The starting design was a nanobody modelled against a BolA family transcriptional regulator from Buchnera aphidicola.

Target sequence: MIIKKIKDILTSVLNVQIIKVFNQSKKHKLSSNYSHIKIVVVSDDFVNYNLLKRHKKIYHLLSECITQYKIHGIALHTYTIYEWKSKINKNLFSPKCIK

Starting nanobody: QVQLVESGGGLVQPGGSLRLSCAASGSISSIYTMGWYRQAPGEQRESVASMNAAGRTIYADSVKGRFTISRDNAKNTVALQMNSLKPEDTAVYYCHASIRVDDDYDPYWGQGTQVTVSS

The predicted pose of the binder on its target:
């Protein structure tokens, strides 16, 4: 399955702390070959990498998967663990307040 | 009900050594990355060392050459051998693991173990 394949590729090459992959494709009324994927990856492999370098690395790792599954669009959200904590509000010690 | 349990913290003199250990238990399908983070008072939690399931390691620059991470995949354990300890290594050390229970890999954290490097 495409989601498992993406997770397997990324977790084999990166030291991933968090990975979420969502299939956001619209299958109704459209071609069965469209696929829109959202990827959230938290990894300290991204320390000292700017956003462009992070995204280029991920696209390179997924290049054959993108072709094989005809992935039309990928929304990439890449973070270090520090950036991830900053995004989810560092004054809260409970995830129940995450927006 | 996945649990991570750390052990091995304590008080040690500068130049000394400690070995931290962490075991993951519960309903676990697979574990990808295991590692160690630390947090000193008033500071943010920082990565110390991690190892993915293929054995690839990452170390913080401040601990390279002094700390060694190892895993036992059969026992779902990770260890951190800390040599040549310095006062700046003083912190609460947290075990971390990216664990698959169902379809997703989620972060799990231990409760932390105190390491104090002082005369």
């Amino acid at each position: 399955m495409i989601i498992k394949k993406i997770k397997d590729i990324l977790t084999s090459v990166l030291n991933v702390q968090i990975i979420k992959v969502f299939n956001q494709s619209k299958k109704h009324k459209l071609s069965s070959n469209y696929s829109h994927i959202k990827i959230v990856v938290v990894s300290d492999d991204f320390v000292n990498y700017n956003l462009l370098k992070r995204h280029k690395k991920i696209y390179h790792l997924l290049s054959e998967c993108i072709t094989q599954y005809k992935i039309h669009g990928i929304a990439l959200h890449t973070y270090t663990i520090y950036e991830w904590k900053s995004k989810i509000n560092k004054n809260l010690f409970s995830p129940k307040c995450i927006k | 009900q996945v649990q991570l349990v750390e052990s091995g913290g304590g008080l040690v003199q500068p130049g000394g050594s400690l070995r931290l250990s962490c075991a993951a238990s519960g309903s676990i399908s697979s574990i990808y990355t295991m590692g160690w983070y630390r947090q000193a008072p008033g500071e943010q939690r920082e990565s110390v060392a991690s190892m993915n399931a293929a054995g690839r390691t990452i170390y913080a620059d401040s601990v390279k050459g002094r700390f060694t991470i190892s895993r036992d995949n059969a026992k779902n354990t990770v260890a951190l051998q800390m040599n040549s300890l310095k006062p700046e290594d003083t912190a609460v050390y947290y075990c971390h693991a990216s664990i698959r229970v169902d379809d997703d890999y989620d972060p799990y954290w231990g409760q932390g173990t105190q390491v104090t490097v002082s005369s």

Positions are numbered sequentially along each chain, not by an antibody scheme. All structures and outcomes were computed rather than measured, with each effect judged by comparing predicted interfaces.

The nanobody sat across a target helix, the following loop and a strand. Its CDR1 and CDR2 gathered around target N15 in that loop, while CDR3 lay along the strand from target Q17 to K20. Framework residues reached target D44, I81 and Y82. This design was the first baseline, the best so far against which each new design was compared.

## Design 1: positions 56, 58 and 104

R to S at position 56, I to N at 58 and D to P at 104 together weakened predicted affinity. In CDR2, R56 had hydrogen-bonded to target V13 and N15 and paired with target D45, while I58 rested against the latter two. In CDR3, D104 had formed a salt bridge with target K20. The variant could not be placed reliably, so none of the three could be singled out.

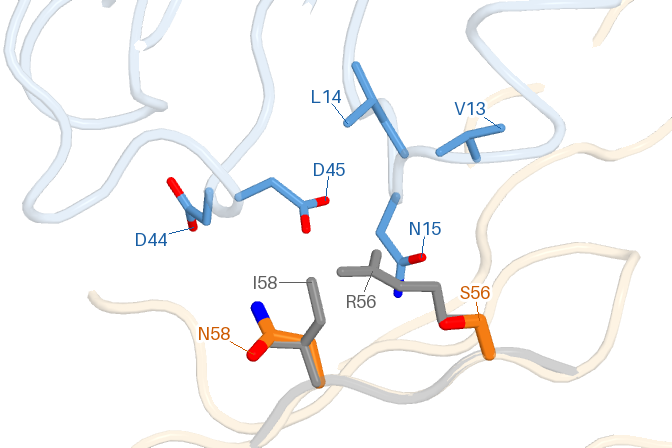
R to S at 56 and I to N at 58, overlaid on the earlier pose near target V13, N15 and D45, with old side chains gray, new ones orange and target residues blue. Throughout, dashed lines are the polar contacts of just the one model drawn; only those that persist from model to model count as bonds in the text.

## Design 2: positions 98 and 105

Against the baseline, S to D at position 98 with Y to W at 105 was computed to be negative for binding. In CDR3, S98 had lain against target Q17, and Y105 had grazed target I19 and K20. No dependable pose emerged. The added charge or the larger ring may have been hard to accommodate.

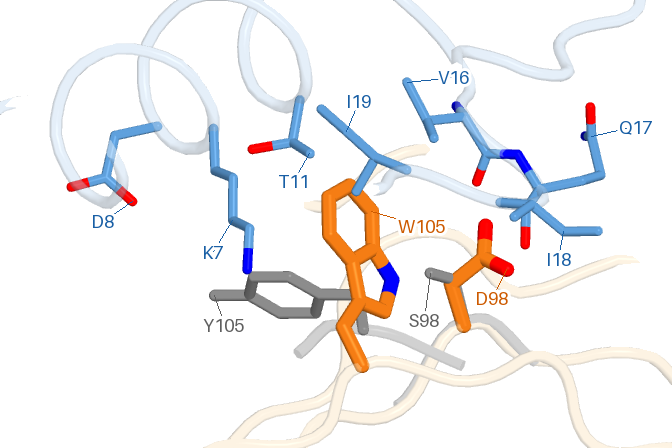
S to D at 98 and Y to W at 105, overlaid on the earlier pose near target Q17 and I19.

## Design 3: positions 53 and 54

Within CDR2, A to Y at position 53 and A to V at 54 increased predicted affinity. A53 had made no lasting contact, whereas Y53 lay against target T11 and S12, and binder R56 gained packing with target V13. Position 54 only brushed target S12 before and after. The ring plausibly covered unused helix surface, though it was not tested alone. Both substitutions entered the baseline.

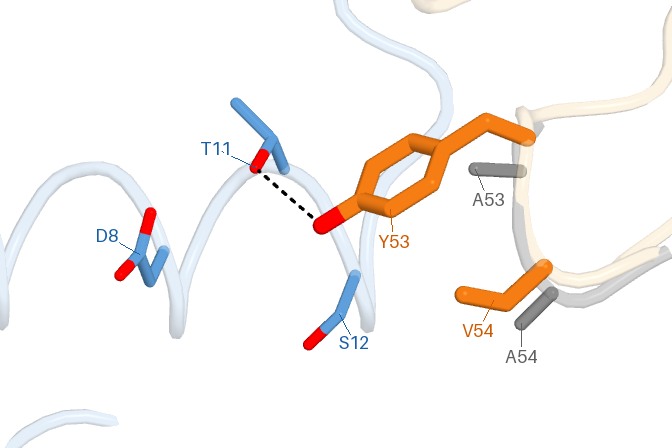
A to Y at 53 and A to V at 54 beside target D8, T11 and S12.

## Design 4: position 107

P to Q at position 107 left predicted affinity about where it was. Both residues packed against target I18 from CDR3, and the amide found no new partner. The baseline kept proline.

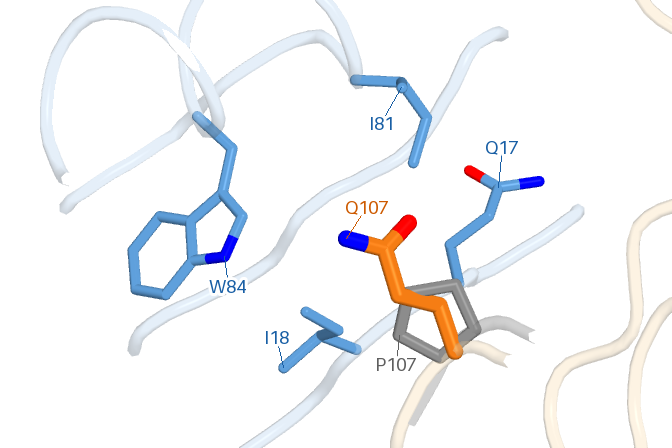
P to Q at 107 near target Q17, I18 and I81.

## Design 5: positions 32, 58 and 104

The computed outcome of Y to K at position 32, I to A at 58 and D to N at 104 was positive for binding. In CDR1, K32 preserved the tyrosine's contact with target T11 and added a salt bridge to target D8. A58 largely withdrew from target N15 and D45, N104 still touched target K20 without a salt bridge, and binder R56 lost its packing with target V13. The new charge pair may have outweighed these losses. All three were carried forward.

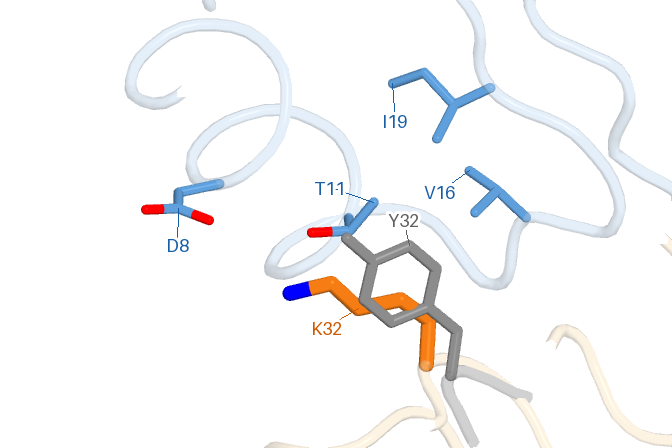
Y to K at 32 near target D8 and T11.

## Design 6: position 56

R to L at position 56 sharply decreased predicted affinity and left the pose uncertain. Arginine had been bonding to the backbone of target V13, to target N15 and to target D45. Leucine has neither charge nor side-chain hydrogen-bond donors, which probably made it a poor partner for this polar patch.

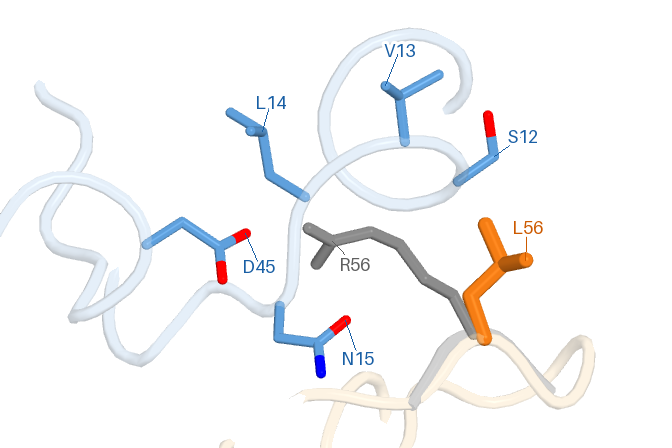
R to L at 56, overlaid on the earlier pose near target V13, N15 and D45.

## Design 7: positions 52 and 107

N to D at position 52 with P to G at 107 greatly weakened modelled affinity, and no reliable pose was found. In CDR2, N52 had hydrogen-bonded to the backbone of target T11, S12 and L14. Helix ends typically expose carbonyl oxygens, to which an amide can donate hydrogen bonds but aspartate cannot. Glycine also removed the side chain that had met target I18, so either substitution could have contributed.

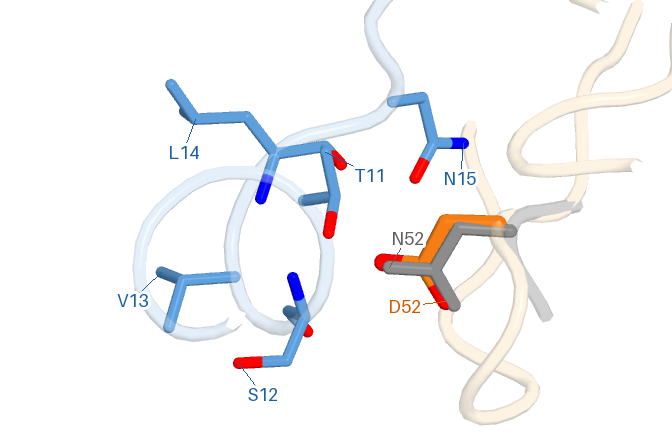
N to D at 52, overlaid on the earlier pose near target T11, S12 and L14.

## Design 8: positions 33, 52 and 105

T to W at position 33, N to L at 52 and Y to L at 105 were computed to be strongly negative for binding. T33 in CDR1 had hydrogen-bonded to the backbone of target V16, both it and N52 had flanked target N15, and Y105 had packed against target I19. The variant had no trustworthy placement. Two compact polar residues had become hydrophobic, perhaps leaving the target backbone without partners.

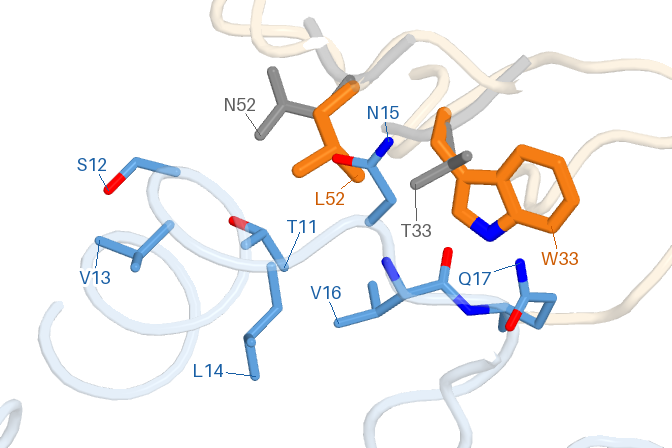
T to W at 33 and N to L at 52, overlaid on the earlier pose near target N15 and V16.

## Design 9: positions 98 and 104

Together, S to T at position 98 and N to S at 104 decreased predicted affinity considerably. T98 retained serine's hydrogen bonds to the backbone of target V16 and Q17, but S104 lost touch with target K20. Binder Y105 gained contacts with target K7, D8 and T11, while binder N52 lost its bond to target T11. This suggested an unfavorable shift of CDR3, with its cause unresolved.

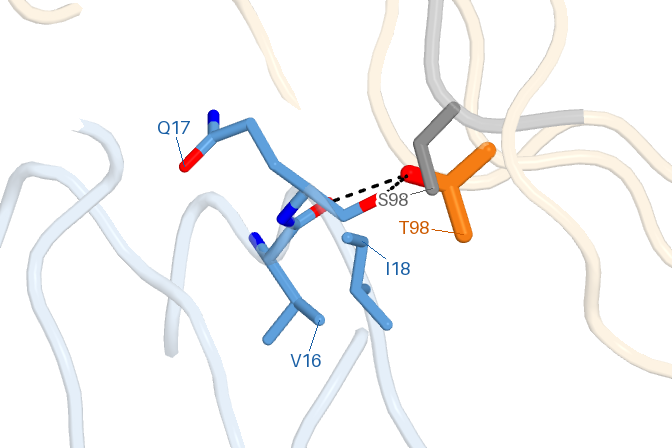
S to T at 98 beside target V16, Q17 and I18.

## Design 10: position 103

D to S at position 103 left expected affinity essentially unchanged. D103 in CDR3 had bonded through its backbone to target K7, which S103 only skimmed. That contact seemed to matter little, and the baseline stayed.

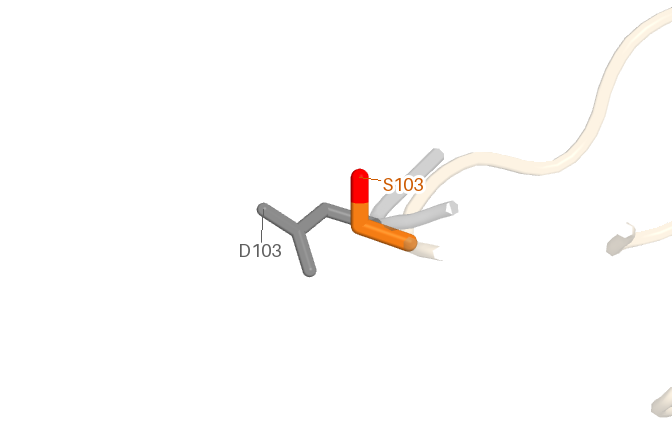
D to S at 103, with no target residue close enough to draw.

## Design 11: positions 51, 96 and 105

M to L at position 51, H to N at 96 and Y to S at 105 gave a computed outcome far below the baseline. Position 51 remained marginal to target N15, but N96 loosened the contact with target Q17 and S105 left target I19. Binder K32 lost target D8 and T11, and binder D103 lost target K7, although binder S50 gained packing with target N15. Removing two CDR3 rings may have unsettled neighboring contacts.

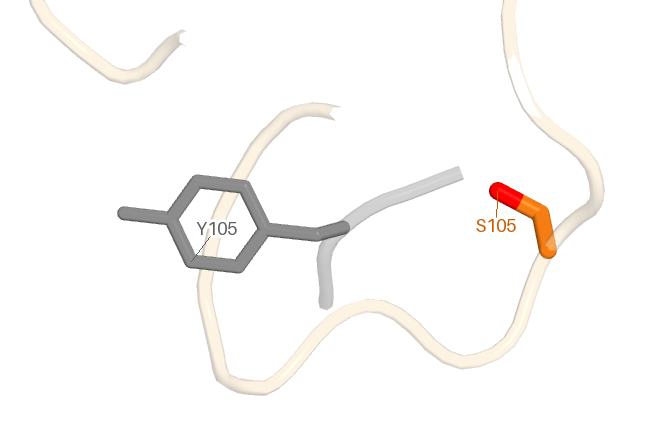
Y to S at 105, with the old binder overlaid on the new pose and no target residue close enough to draw.

## Design 12: position 33

T to S at position 33 greatly decreased predicted affinity, leaving no credible pose. Serine retains the hydroxyl available for bonding to the backbone of target V16, but lacks threonine's methyl group. That methyl may have supplied packing against target N15 or held the hydroxyl in position.

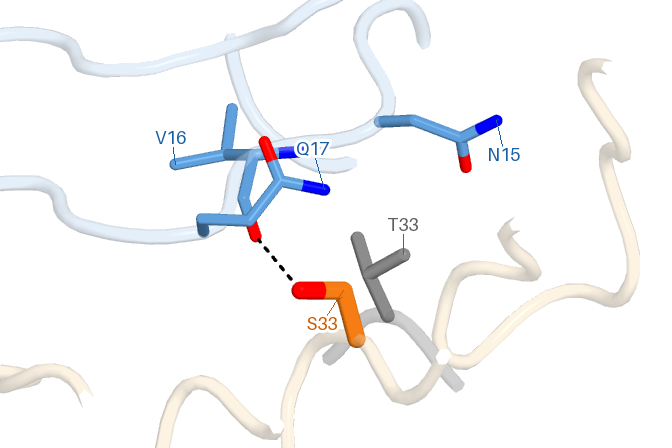
T to S at 33 near target N15, V16 and Q17.

## Design 13: position 107

P to A at position 107 greatly improved predicted affinity. Alanine still packed against target I18, while framework W109 took over contact with target I81 from binder Y37. These modest changes did not explain the size of the gain. Since glutamine had been neutral, removing proline was apparently not enough, and a small side chain may have let CDR3 settle better. This design became the baseline.

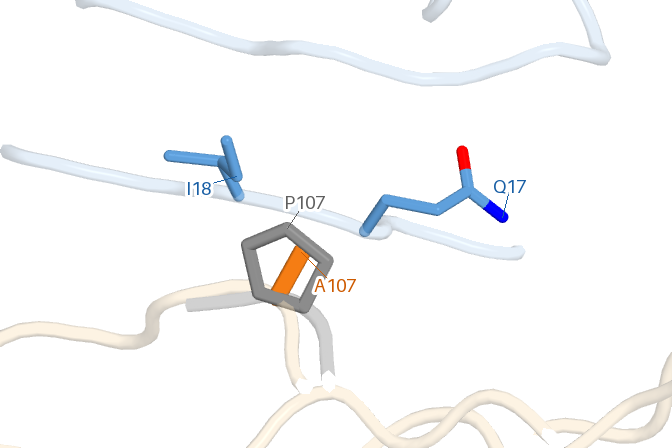
P to A at 107 beside target Q17 and I18.

## Design 14: positions 56, 57 and 103

R to V at position 56, T to V at 57 and D to K at 103 were computed to be very unfavorable for binding, and the pose became uncertain. R56 had still bonded to target V13 and N15, T57 had grazed target N15, and D103 had reached target K7. Losing arginine was a plausible cause, given design 6, though lysine near target K7 could also have introduced repulsion.

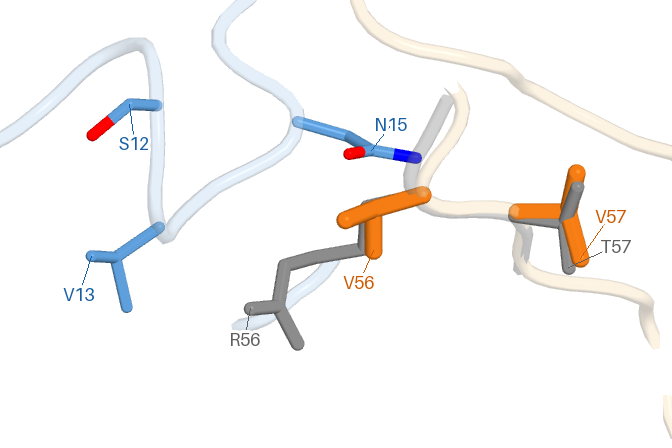
R to V at 56 and T to V at 57, overlaid on the earlier pose near target V13 and N15.

## Design 15: positions 53 and 56

Y to M at position 53 with R to L at 56 markedly decreased modelled affinity. The pair removed both the ring over target T11 and S12 and the side chain bonding to target V13, and no convincing placement remained. Leucine alone had already been costly, so little could be learned about methionine.

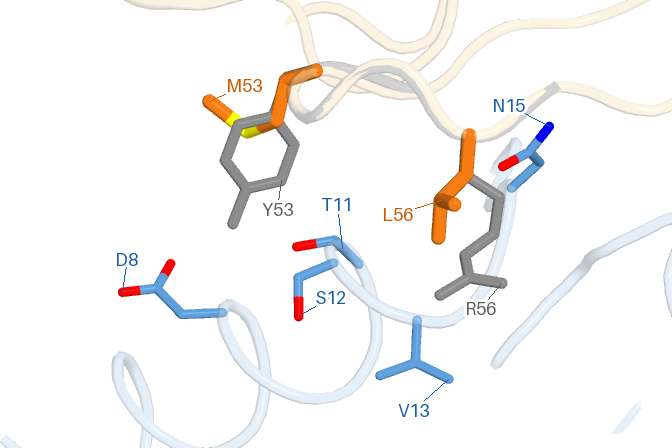
Y to M at 53 and R to L at 56, overlaid on the earlier pose near target T11, S12 and V13.

## Design 16: position 105

Y to M at position 105 substantially weakened predicted affinity. Y105 had packed against target I19 and shared a backbone hydrogen bond with it. Methionine touched target T11, V16 and I19 but lost that bond. Also gone were the contacts of binder K32 with target D8, binder D103 with target K7 and binder N104 with target K20. The rigid ring probably helped align CDR3 with the strand.

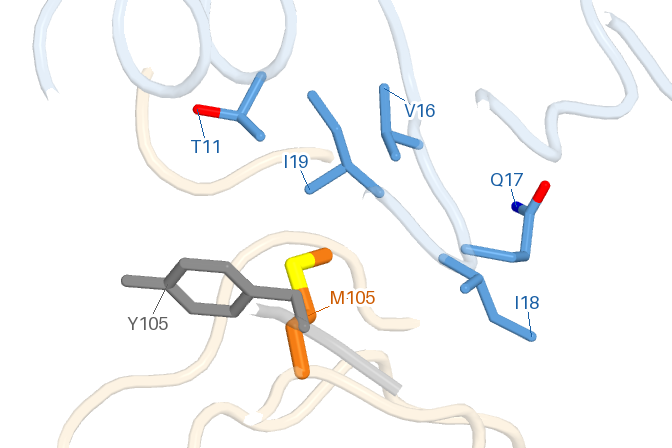
Y to M at 105 near target T11, V16 and I19.

## Design 17: positions 33, 105 and 106

T to K at position 33, Y to G at 105 and D to L at 106 were computed to be heavily negative for binding, with no reliable pose. D106 had only skirted target Q17, I18 and K20. The other two substitutions removed the threonine beside target N15 and the ring against target I19, both already sensitive to single substitutions, so leucine's effect remained unknown.

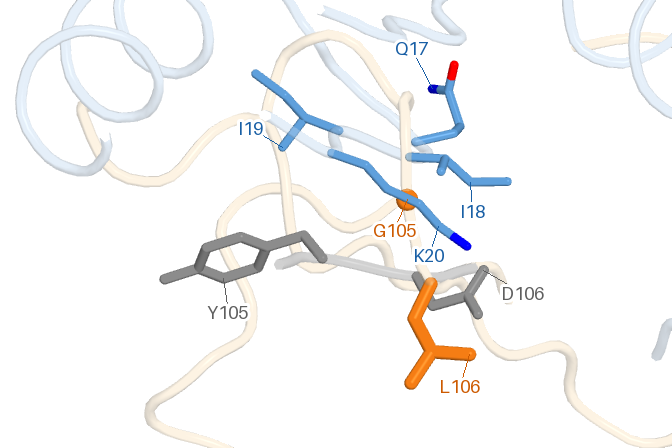
Y to G at 105 and D to L at 106, overlaid on the earlier pose near target Q17 to K20.

## The resulting nanobody

Design 13 was the overall best, with a confidently modelled interface and predicted binding far better than the start. It carried K32, Y53, V54, A58, N104 and A107.

Final sequence: QVQLVESGGGLVQPGGSLRLSCAASGSISSIKTMGWYRQAPGEQRESVASMNYVGRTAYADSVKGRFTISRDNAKNTVALQMNSLKPEDTAVYYCHASIRVDDNYDAYWGQGTQVTVSS

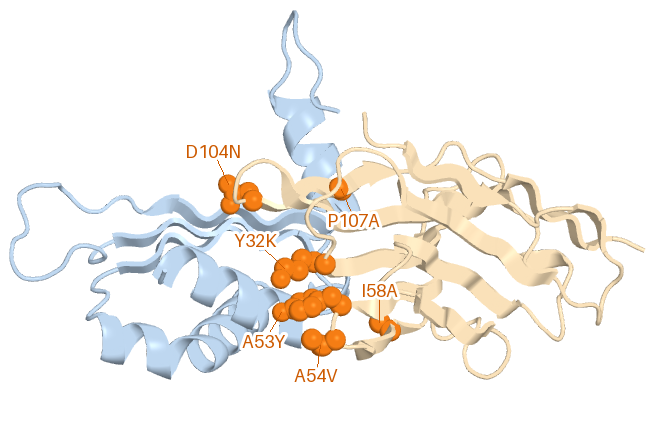
The final complex, with the target pale blue, the binder pale orange and side chains differing from the start as orange spheres.

## What the predictions favored

The predictions favored precise polar contacts around the target's N15 loop, supplied by binder T33, S50, N52 and R56. Threonine at 33 and arginine at 56 had the clearest support from single substitutions. Along the target strand, the preferred binder had H96 and S98 at target Q17, N104 at target K20, tyrosine at 105 against target I19 and a small alanine at 107 against target I18.

On the target helix, the predictions favored binder K32 near target D8 and Y53 over target T11 and S12, although both arrived alongside other substitutions. Framework Y37, Q44 and W109 completed the interface at target D44, Y82 and I81, while binder position 103 tolerated serine.

The predictions argued against hydrophobic replacements for the polar residues around target N15, against trimming binder T33 even to serine, and against giving up the tyrosine at binder position 105.